# Reshaping a minibinder against a viral methyltransferase

The target is the methyltransferase FkbM domain-containing protein from Organic Lake phycodnavirus 2.

Target sequence: MNEQSYSLNDNKQEPIDKKLDKIFGKSNGVYIELGANNGLLQSNTAFFDFYRNWSGILIEPDINAYNLCKINRPKNIVLNYCCVSNDYVNETIKGDFTNSNLMASVNGERLNSQDLVEVESITLDKVFETYLQNKKVDLISIDTEGYEYNVLLGLNLNKNRPKYFLIEIYDKDYEKILNYLINNNYCLHSNFSNYNKNDNIHWDGTHNDFLFYDNLT

Starting binder: RRRRVYLVRVFFEDGSERFGYLDVDLDTGQPQIYIFAPNDPDPSRVVEIFNSAEVEDLEYEILEELSL

Modelled complex:
Amino acid sequence: MNEQSYSLNDNKQEPIDKKLDKIFGKSNGVYIELGANNGLLQSNTAFFDFYRNWSGILIEPDINAYNLCKINRPKNIVLNYCCVSNDYVNETIKGDFTNSNLMASVNGERLNSQDLVEVESITLDKVFETYLQNKKVDLISIDTEGYEYNVLLGLNLNKNRPKYFLIEIYDKDYEKILNYLINNNYCLHSNFSNYNKNDNIHWDGTHNDFLFYDNLT
Amino acid sequence: RRRRVYLVRVFFEDGSERFGYLDVDLDTGQPQIYIFAPNDPDPSRVVEIFNSAEVEDLEYEILEELSL
């Protein structure tokens, strides 16, 4: 039986999840996936759930995708929240969190959106405190359509350190996120998707997936 | 992520047919097909997914565009 991929591919048609598997080389790991959608399509973690006996937490702000994610990933804790920074004070956040829309918009940036909905907010620190109880997290996968830096600001890396981050980073946020992670003793492994317009003619040119690892362990 | 989703019928070499979804990621243009088992009360048991390279080799019929 071939082990199937659930992720997108890199610039050379190699599946992202299988590339991660080669690097991690372990079973029984723990993940958090932000932007989990229905738990299967484009998932960076489903491969590990199904074939490597990993478990974890899946976070999806779209209520319909969240409900499908619960059905599709029953071994996992599935949460209907939007992850926010530690200084965000409200219990909810408005955004374009419908089935037909990308999870791209939080406040202001979503002025082009016609169907703003409220979703409960949570920090990654609160997720660690509530659900992980000092378990070591092997991977946090972050795909929140431009909100990734704010998500990182909700995670106290002096306390709650994943071994790896896989982050979809838009070009405008690259230096900010890179500097933040380096200052917290993470190292850049690589541009993990490595999209370019010669190899990937349909790529919109705005983003890549970057892999970081914890330099303290 | 922006995407388009279609209901599809997939034709396999053994003569079997399965319903599924074609999901096209609009940011990268990458399609994926997954075989949907909508009546399975335990969805963790198997959903087969085909990545963009594999979709190229599949025979399928688009039945309708979905809004999710």

All structures and binding effects described here are computed, not measured.

## 1. Positions 42, 51 and 67

The first mutant puts valine in place of binder Asp42, serine in place of Asn51 and asparagine in place of Ser67. Of these loop residues, only Asn51 has a steady contact, with target Asn9.

The mutant is predicted to engage the target more strongly than the starting design, and becomes the baseline. Val42 makes no steady contact, Ser51 grazes Asn9, and Asn67 brushes target Asn64, Thr98 and Asn99. The pose shifts: binder Arg1 loses its hydrogen bond to target Gln42 but settles against Leu8 and Glu168, and its backbone bonds to Asp143. That reseating may explain the gain, though no single swap can be credited.

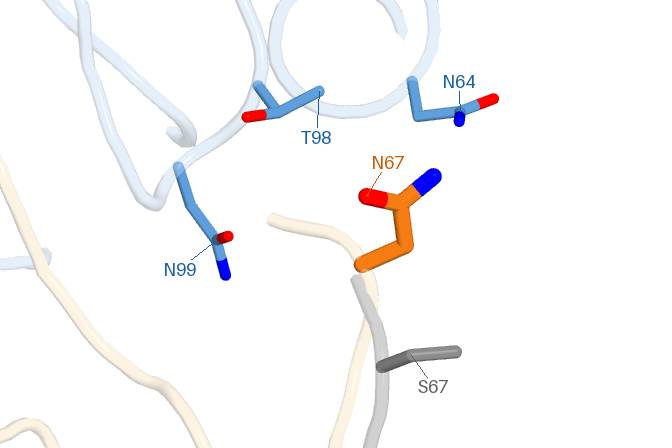
Asparagine (orange) in place of binder Ser67 (gray), with target Asn64, Thr98 and Asn99 in blue. These views use one predicted model apiece and draw its polar contacts as dashes; some don't hold up in repeat predictions, and the text doesn't count them.

## 2. Position 68

Methionine goes in place of Leu68, the binder's last residue, which rests on Ala65 and Leu68 of a target helix.

This swap is predicted to yield a far looser binder, with no reliable pose. Methionine is also hydrophobic, so leucine's branched shape may matter.

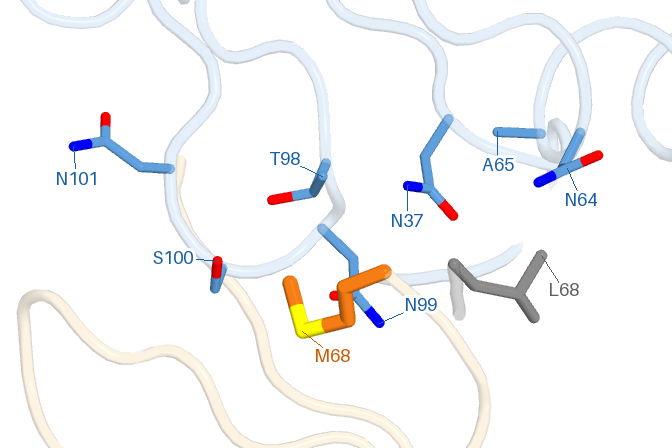
Methionine in place of binder Leu68, overlaid on the baseline pose near target Asn64 and Ala65.

## 3. Position 68

Phenylalanine goes in place of binder Leu68, at the same helical patch.

The mutant is modelled as a worse binder than the baseline. The ring keeps both contacts and adds target Asn38, Leu41 and Asn64, while the backbone hydrogen-bonds to Asn99. Touching more residues need not mean fitting better, and the ring may be too bulky.

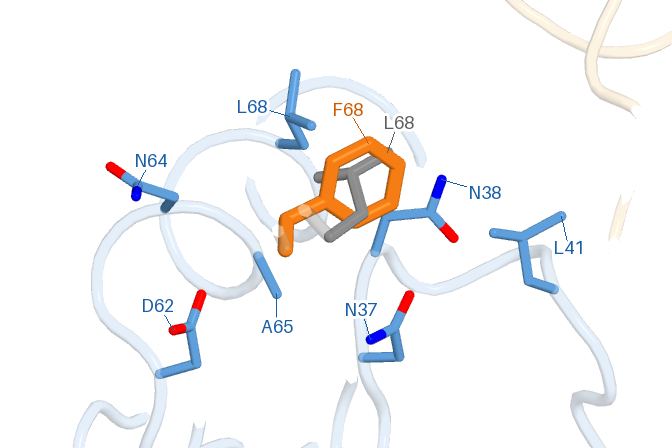
Phenylalanine in place of binder Leu68, near target Asn38, Leu41, Asn64, Ala65 and Leu68.

## 4. Position 68

Valine goes in place of binder Leu68, shortening the side chain that meets target Ala65 and Leu68.

The swap sharply reduces predicted binding and leaves the pose uncertain. Taken with methionine and phenylalanine, this suggests that the patch needs leucine's particular reach and shape.

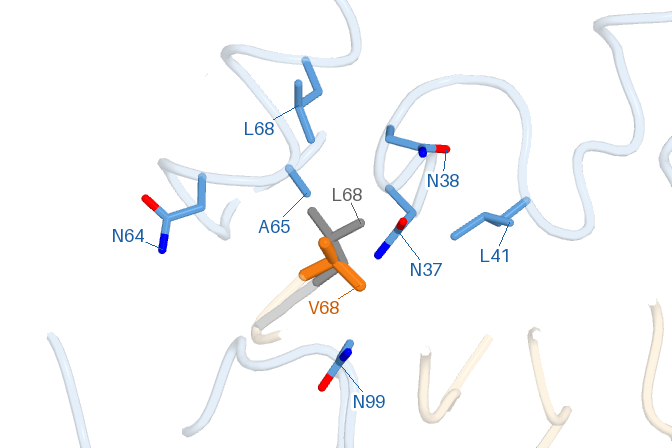
Valine in place of binder Leu68, overlaid on the baseline pose near target Ala65 and Leu68.

## 5. Positions 1 and 30

This mutant has lysine in place of binder Arg1 and aspartate in place of Gln30. Arg1 forms salt bridges with target Asp143, Glu168 and Asp209. Gln30, on the third strand, lies against target Leu8 and Asn9 and hydrogen-bonds to Tyr195 and the Asn9 backbone.

The model estimates greatly diminished binding and finds no convincing pose. Lysine keeps the charge but lacks arginine's broad hydrogen-bonding head, while aspartate is shorter than glutamine and has no side-chain donor. Either could be responsible.

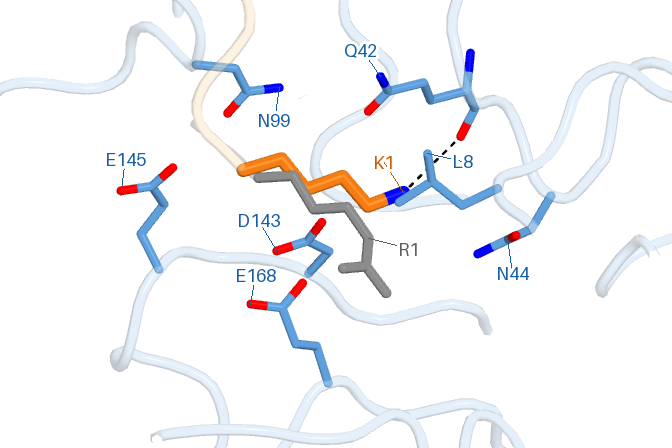
Lysine in place of binder Arg1, near target Asp143, Glu145 and Glu168.

## 6. Positions 48 and 67

Serine goes in place of binder Glu48, which grazes target Gln4, and phenylalanine in place of Asn67, which brushes target Asn64, Thr98 and Asn99.

Predicted recognition is far poorer than the baseline's, again without a dependable pose. A large ring may sit badly among these polar residues, but neither swap is tested alone.

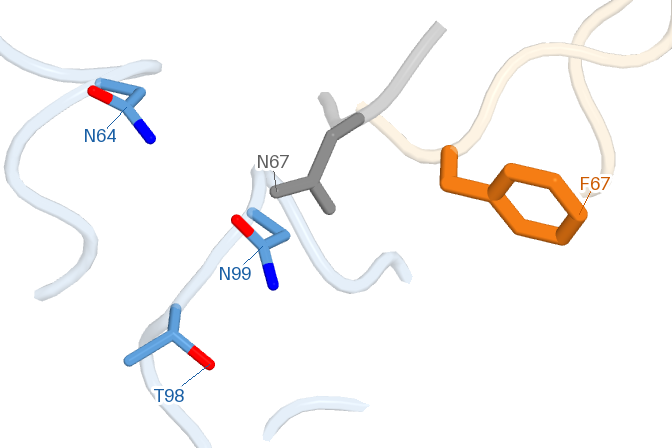
Phenylalanine in place of binder Asn67, near target Asn64, Thr98 and Asn99.

## 7. Positions 25 and 49

Two binder strands change, with serine in place of Asp25 and valine in place of Ile49. Asp25 touches target Leu8 and Gln42. Ile49 rests on target Tyr6, and its backbone hydrogen-bonds to Gln4.

The mutant is predicted to engage the target more strongly and becomes the baseline. Ser25 keeps only Leu8, and Val49 retains both contacts. Binder Tyr34 now also meets target Tyr6, and Asn67 meets Thr98. Smaller side chains may allow closer seating, and removing a negative charge may suit this acidic site.

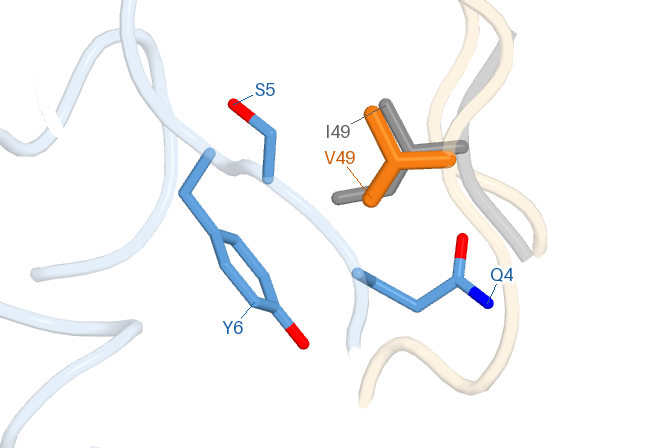
Valine in place of binder Ile49, near target Gln4, Ser5 and Tyr6.

## 8. Position 31

Lysine goes in place of binder Pro31, a third-strand residue with no steady target contact.

The swap is predicted to yield a tighter binder and is carried forward. Lys31 also makes no steady contact, and binder Ser52 loses a hydrogen bond to target Gln13, so contacts do not explain the gain. Removing proline, which lacks a backbone NH, may steady the strand carrying Gln30 and Gln32.

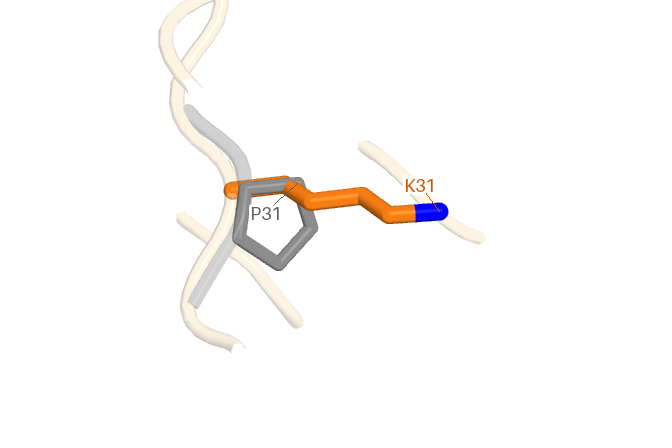
Lysine in place of binder Pro31, with no target residue close enough to draw.

## 9. Position 48

Glutamine goes in place of binder Glu48, on the fourth strand at the fringe of target Gln4.

The mutant is modelled as about as good a binder as the baseline, which stays. Gln48 makes the same faint contact, so charge appears unimportant here.

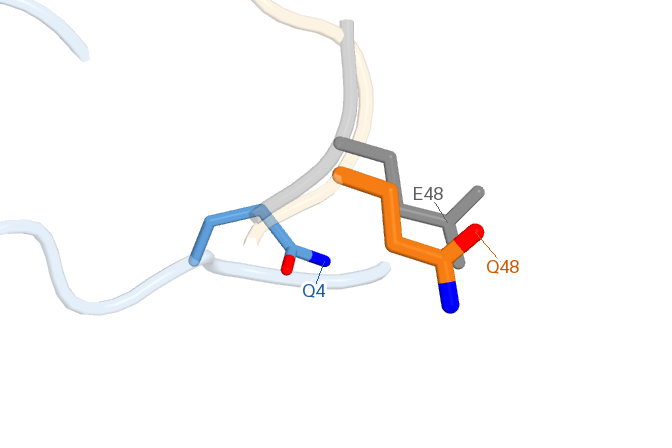
Glutamine in place of binder Glu48, near target Gln4.

## 10. Positions 23 and 30

This mutant has glycine in place of binder Asp23 and serine in place of Gln30. Asp23 lies against target Leu41 and hydrogen-bonds to Gln42, while Gln30 links target Leu8, Asn9 and Tyr195.

Together the swaps sharply reduce predicted binding. Gly23 has no steady contact and Ser30 only skims Leu8. Binder Arg3 gains a hydrogen bond to target Gln42, but Arg1 no longer packs against Glu168, nor Ser25 against Leu8. The shortened residues probably cannot reach their partners, and glycine may also loosen its strand.

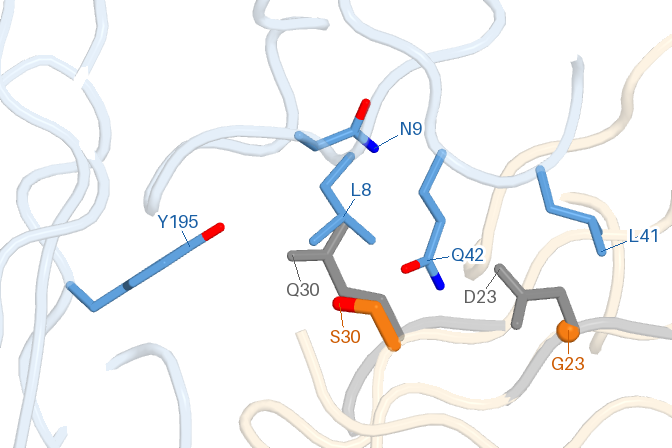
Glycine in place of binder Asp23 and serine in place of Gln30, near target Leu8, Asn9, Leu41, Gln42 and Tyr195.

## 11. Position 11

Arginine goes in place of binder Phe11, a first-strand residue with no steady target contact.

The model estimates essentially unchanged binding, and the baseline stands. Arg11 also stays clear of the target, which probably explains the tolerance.

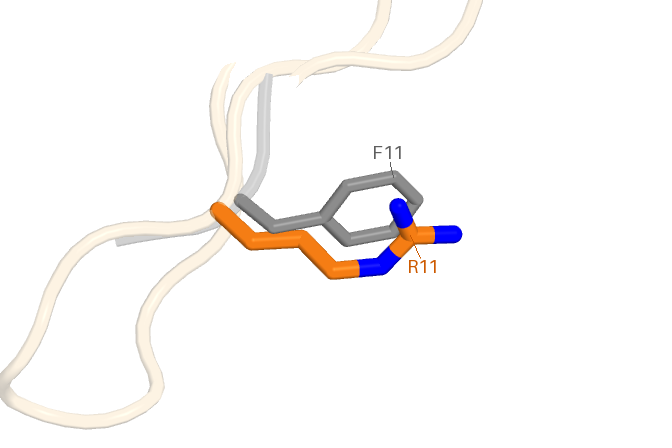
Arginine in place of binder Phe11, with no target residue close enough to draw.

## 12. Positions 1 and 2

Glutamate goes in place of binder Arg1 and asparagine in place of Arg2. Arg1 pairs with target Asp143, Glu168 and Asp209 and hydrogen-bonds to His207, while Arg2 pairs with Asp204.

Predicted recognition is poorer than the baseline's, so neither swap is kept. Glu1 hydrogen-bonds to target Gln42 but sits near the like charges of Asp143, Glu145 and Glu168, and Asn2 makes only glancing contacts. Lost salt bridges and added repulsion are the likely causes.

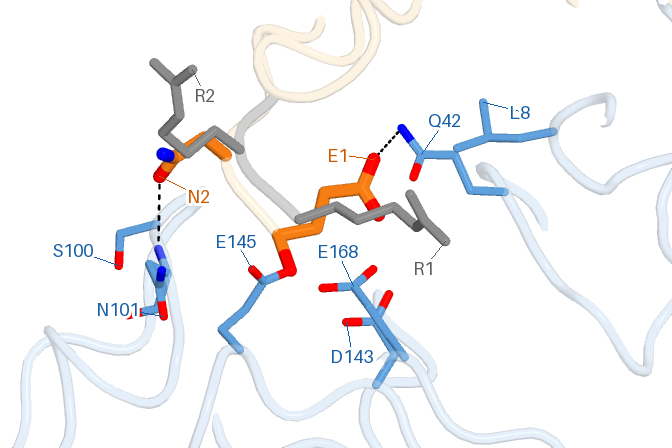
Glutamate in place of binder Arg1 and asparagine in place of Arg2, near target Gln42, Asp143, Glu145 and Glu168.

## 13. Position 49

Phenylalanine goes in place of binder Val49, which nestles against target Gln4 and Tyr6.

The mutant is predicted to engage the target less strongly than the baseline. Phe49 keeps the contact and backbone hydrogen bond with Gln4 but trades Tyr6 for Ser5. Isoleucine and valine both meet Tyr6, so a compact, branched side chain seems to fit better.

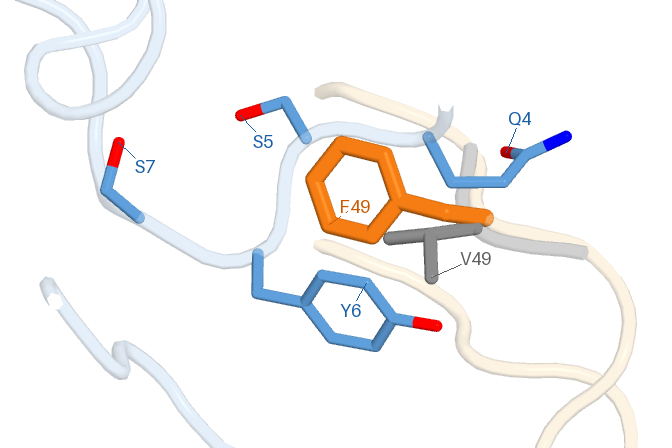
Phenylalanine in place of binder Val49, near target Gln4, Ser5, Tyr6 and Ser7.

## 14. Positions 11, 13 and 48

This mutant combines arginine in place of binder Phe11, proline in place of Glu13 and glutamine in place of Glu48. Only Glu48 reaches the target, lightly, at Gln4.

The swaps are predicted to yield a binder roughly equivalent to the baseline, which stays. The contacts at these positions are unchanged, consistent with their lying outside the core interface.

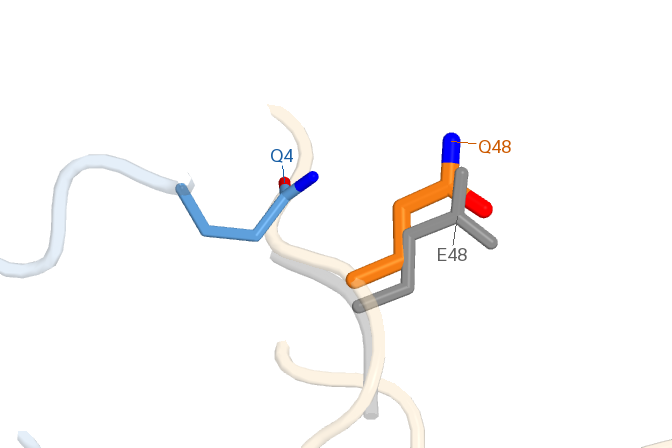
Glutamine in place of binder Glu48, beside target Gln4.

## 15. Position 38

Asparagine goes in place of binder Pro38, a loop residue with no steady target contact.

The mutant is modelled as a better binder and becomes the baseline. Binder Asn38 makes no steady contact either, so any benefit is presumably indirect, perhaps through a more relaxed loop.

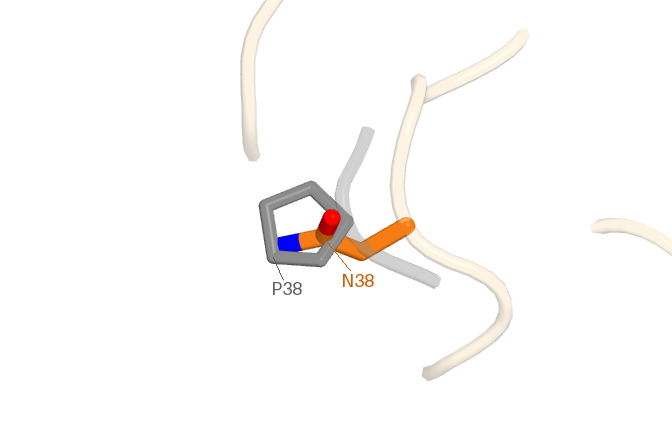
Asparagine in place of binder Pro38, with no target residue close enough to draw.

## 16. Positions 1, 48 and 68

Methionine goes in place of binder Arg1, leucine in place of Glu48 and glutamate in place of Leu68. Arg1 holds the target's acidic cluster, Glu48 grazes target Gln4, and Leu68 covers target Leu41, Ala65 and Leu68.

The combination sharply reduces predicted binding. Met1 keeps the backbone hydrogen bonds to target Asp143 and Glu145 but cannot form salt bridges. Leu48 still grazes Gln4, and Glu68 has no steady contact. Losing the anchors at both ends of the chain probably accounts for the drop.

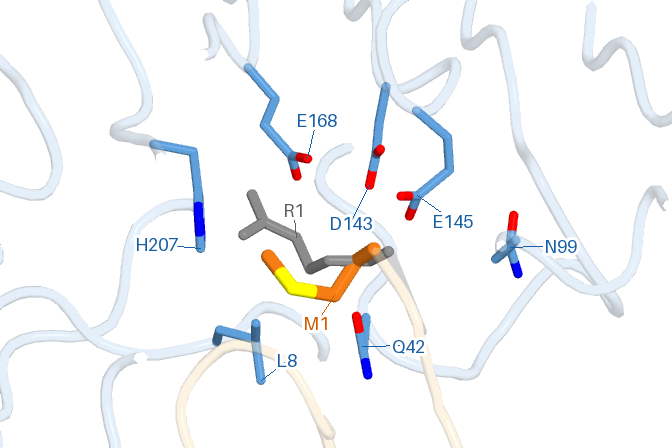
Methionine in place of binder Arg1, near target Leu8, Gln42, Asp143, Glu145 and Glu168.

## What the target wants

The best design is mutant 15, which carries Ser25, Lys31, Asn38, Val42, Val49, Ser51 and Asn67. It is predicted to bind far better than the starting design, with a confidently modelled interface.

Final binder: RRRRVYLVRVFFEDGSERFGYLDVSLDTGQKQIYIFANNDPVPSRVVEVFSSAEVEDLEYEILEELNL

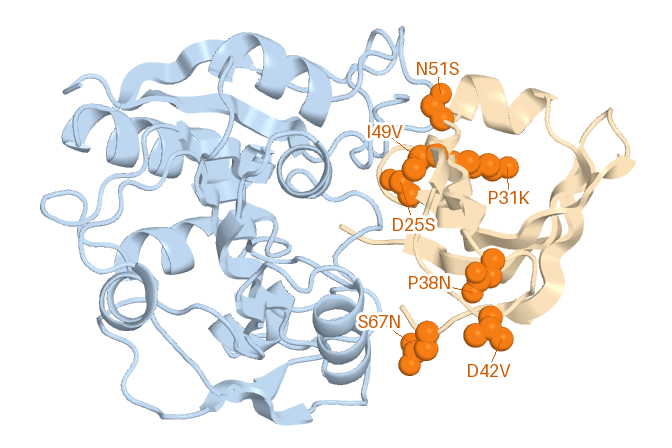
The final complex, with the target pale blue, the binder pale orange and side chains that differ from the start as orange spheres.

The predictions favor arginine at binder position 1, facing target Asp143, Glu168 and Asp209, with Arg2 beside Asp204. They also favor polar side chains that reach their partners: binder Gln30 for target Asn9 and Tyr195, and Asp23 for Gln42. These positions change only in combination, so their individual importance is inferred.

Single swaps support leucine at binder position 68, against target Leu41, Ala65 and Leu68, and valine over phenylalanine at 49, against Tyr6. Binder Val5, Tyr21 and Tyr34 also cover target Leu41, but are untested. Away from the contacts, the predictions favor lysine at 31 and asparagine at 38 over proline, and tolerate the conservative Gln48 and changes at 11 and 13.

The predictions argue against removing the N-terminal positive charges, shortening Gln30, replacing binder Leu68, or putting bulky rings at 49 and possibly 67.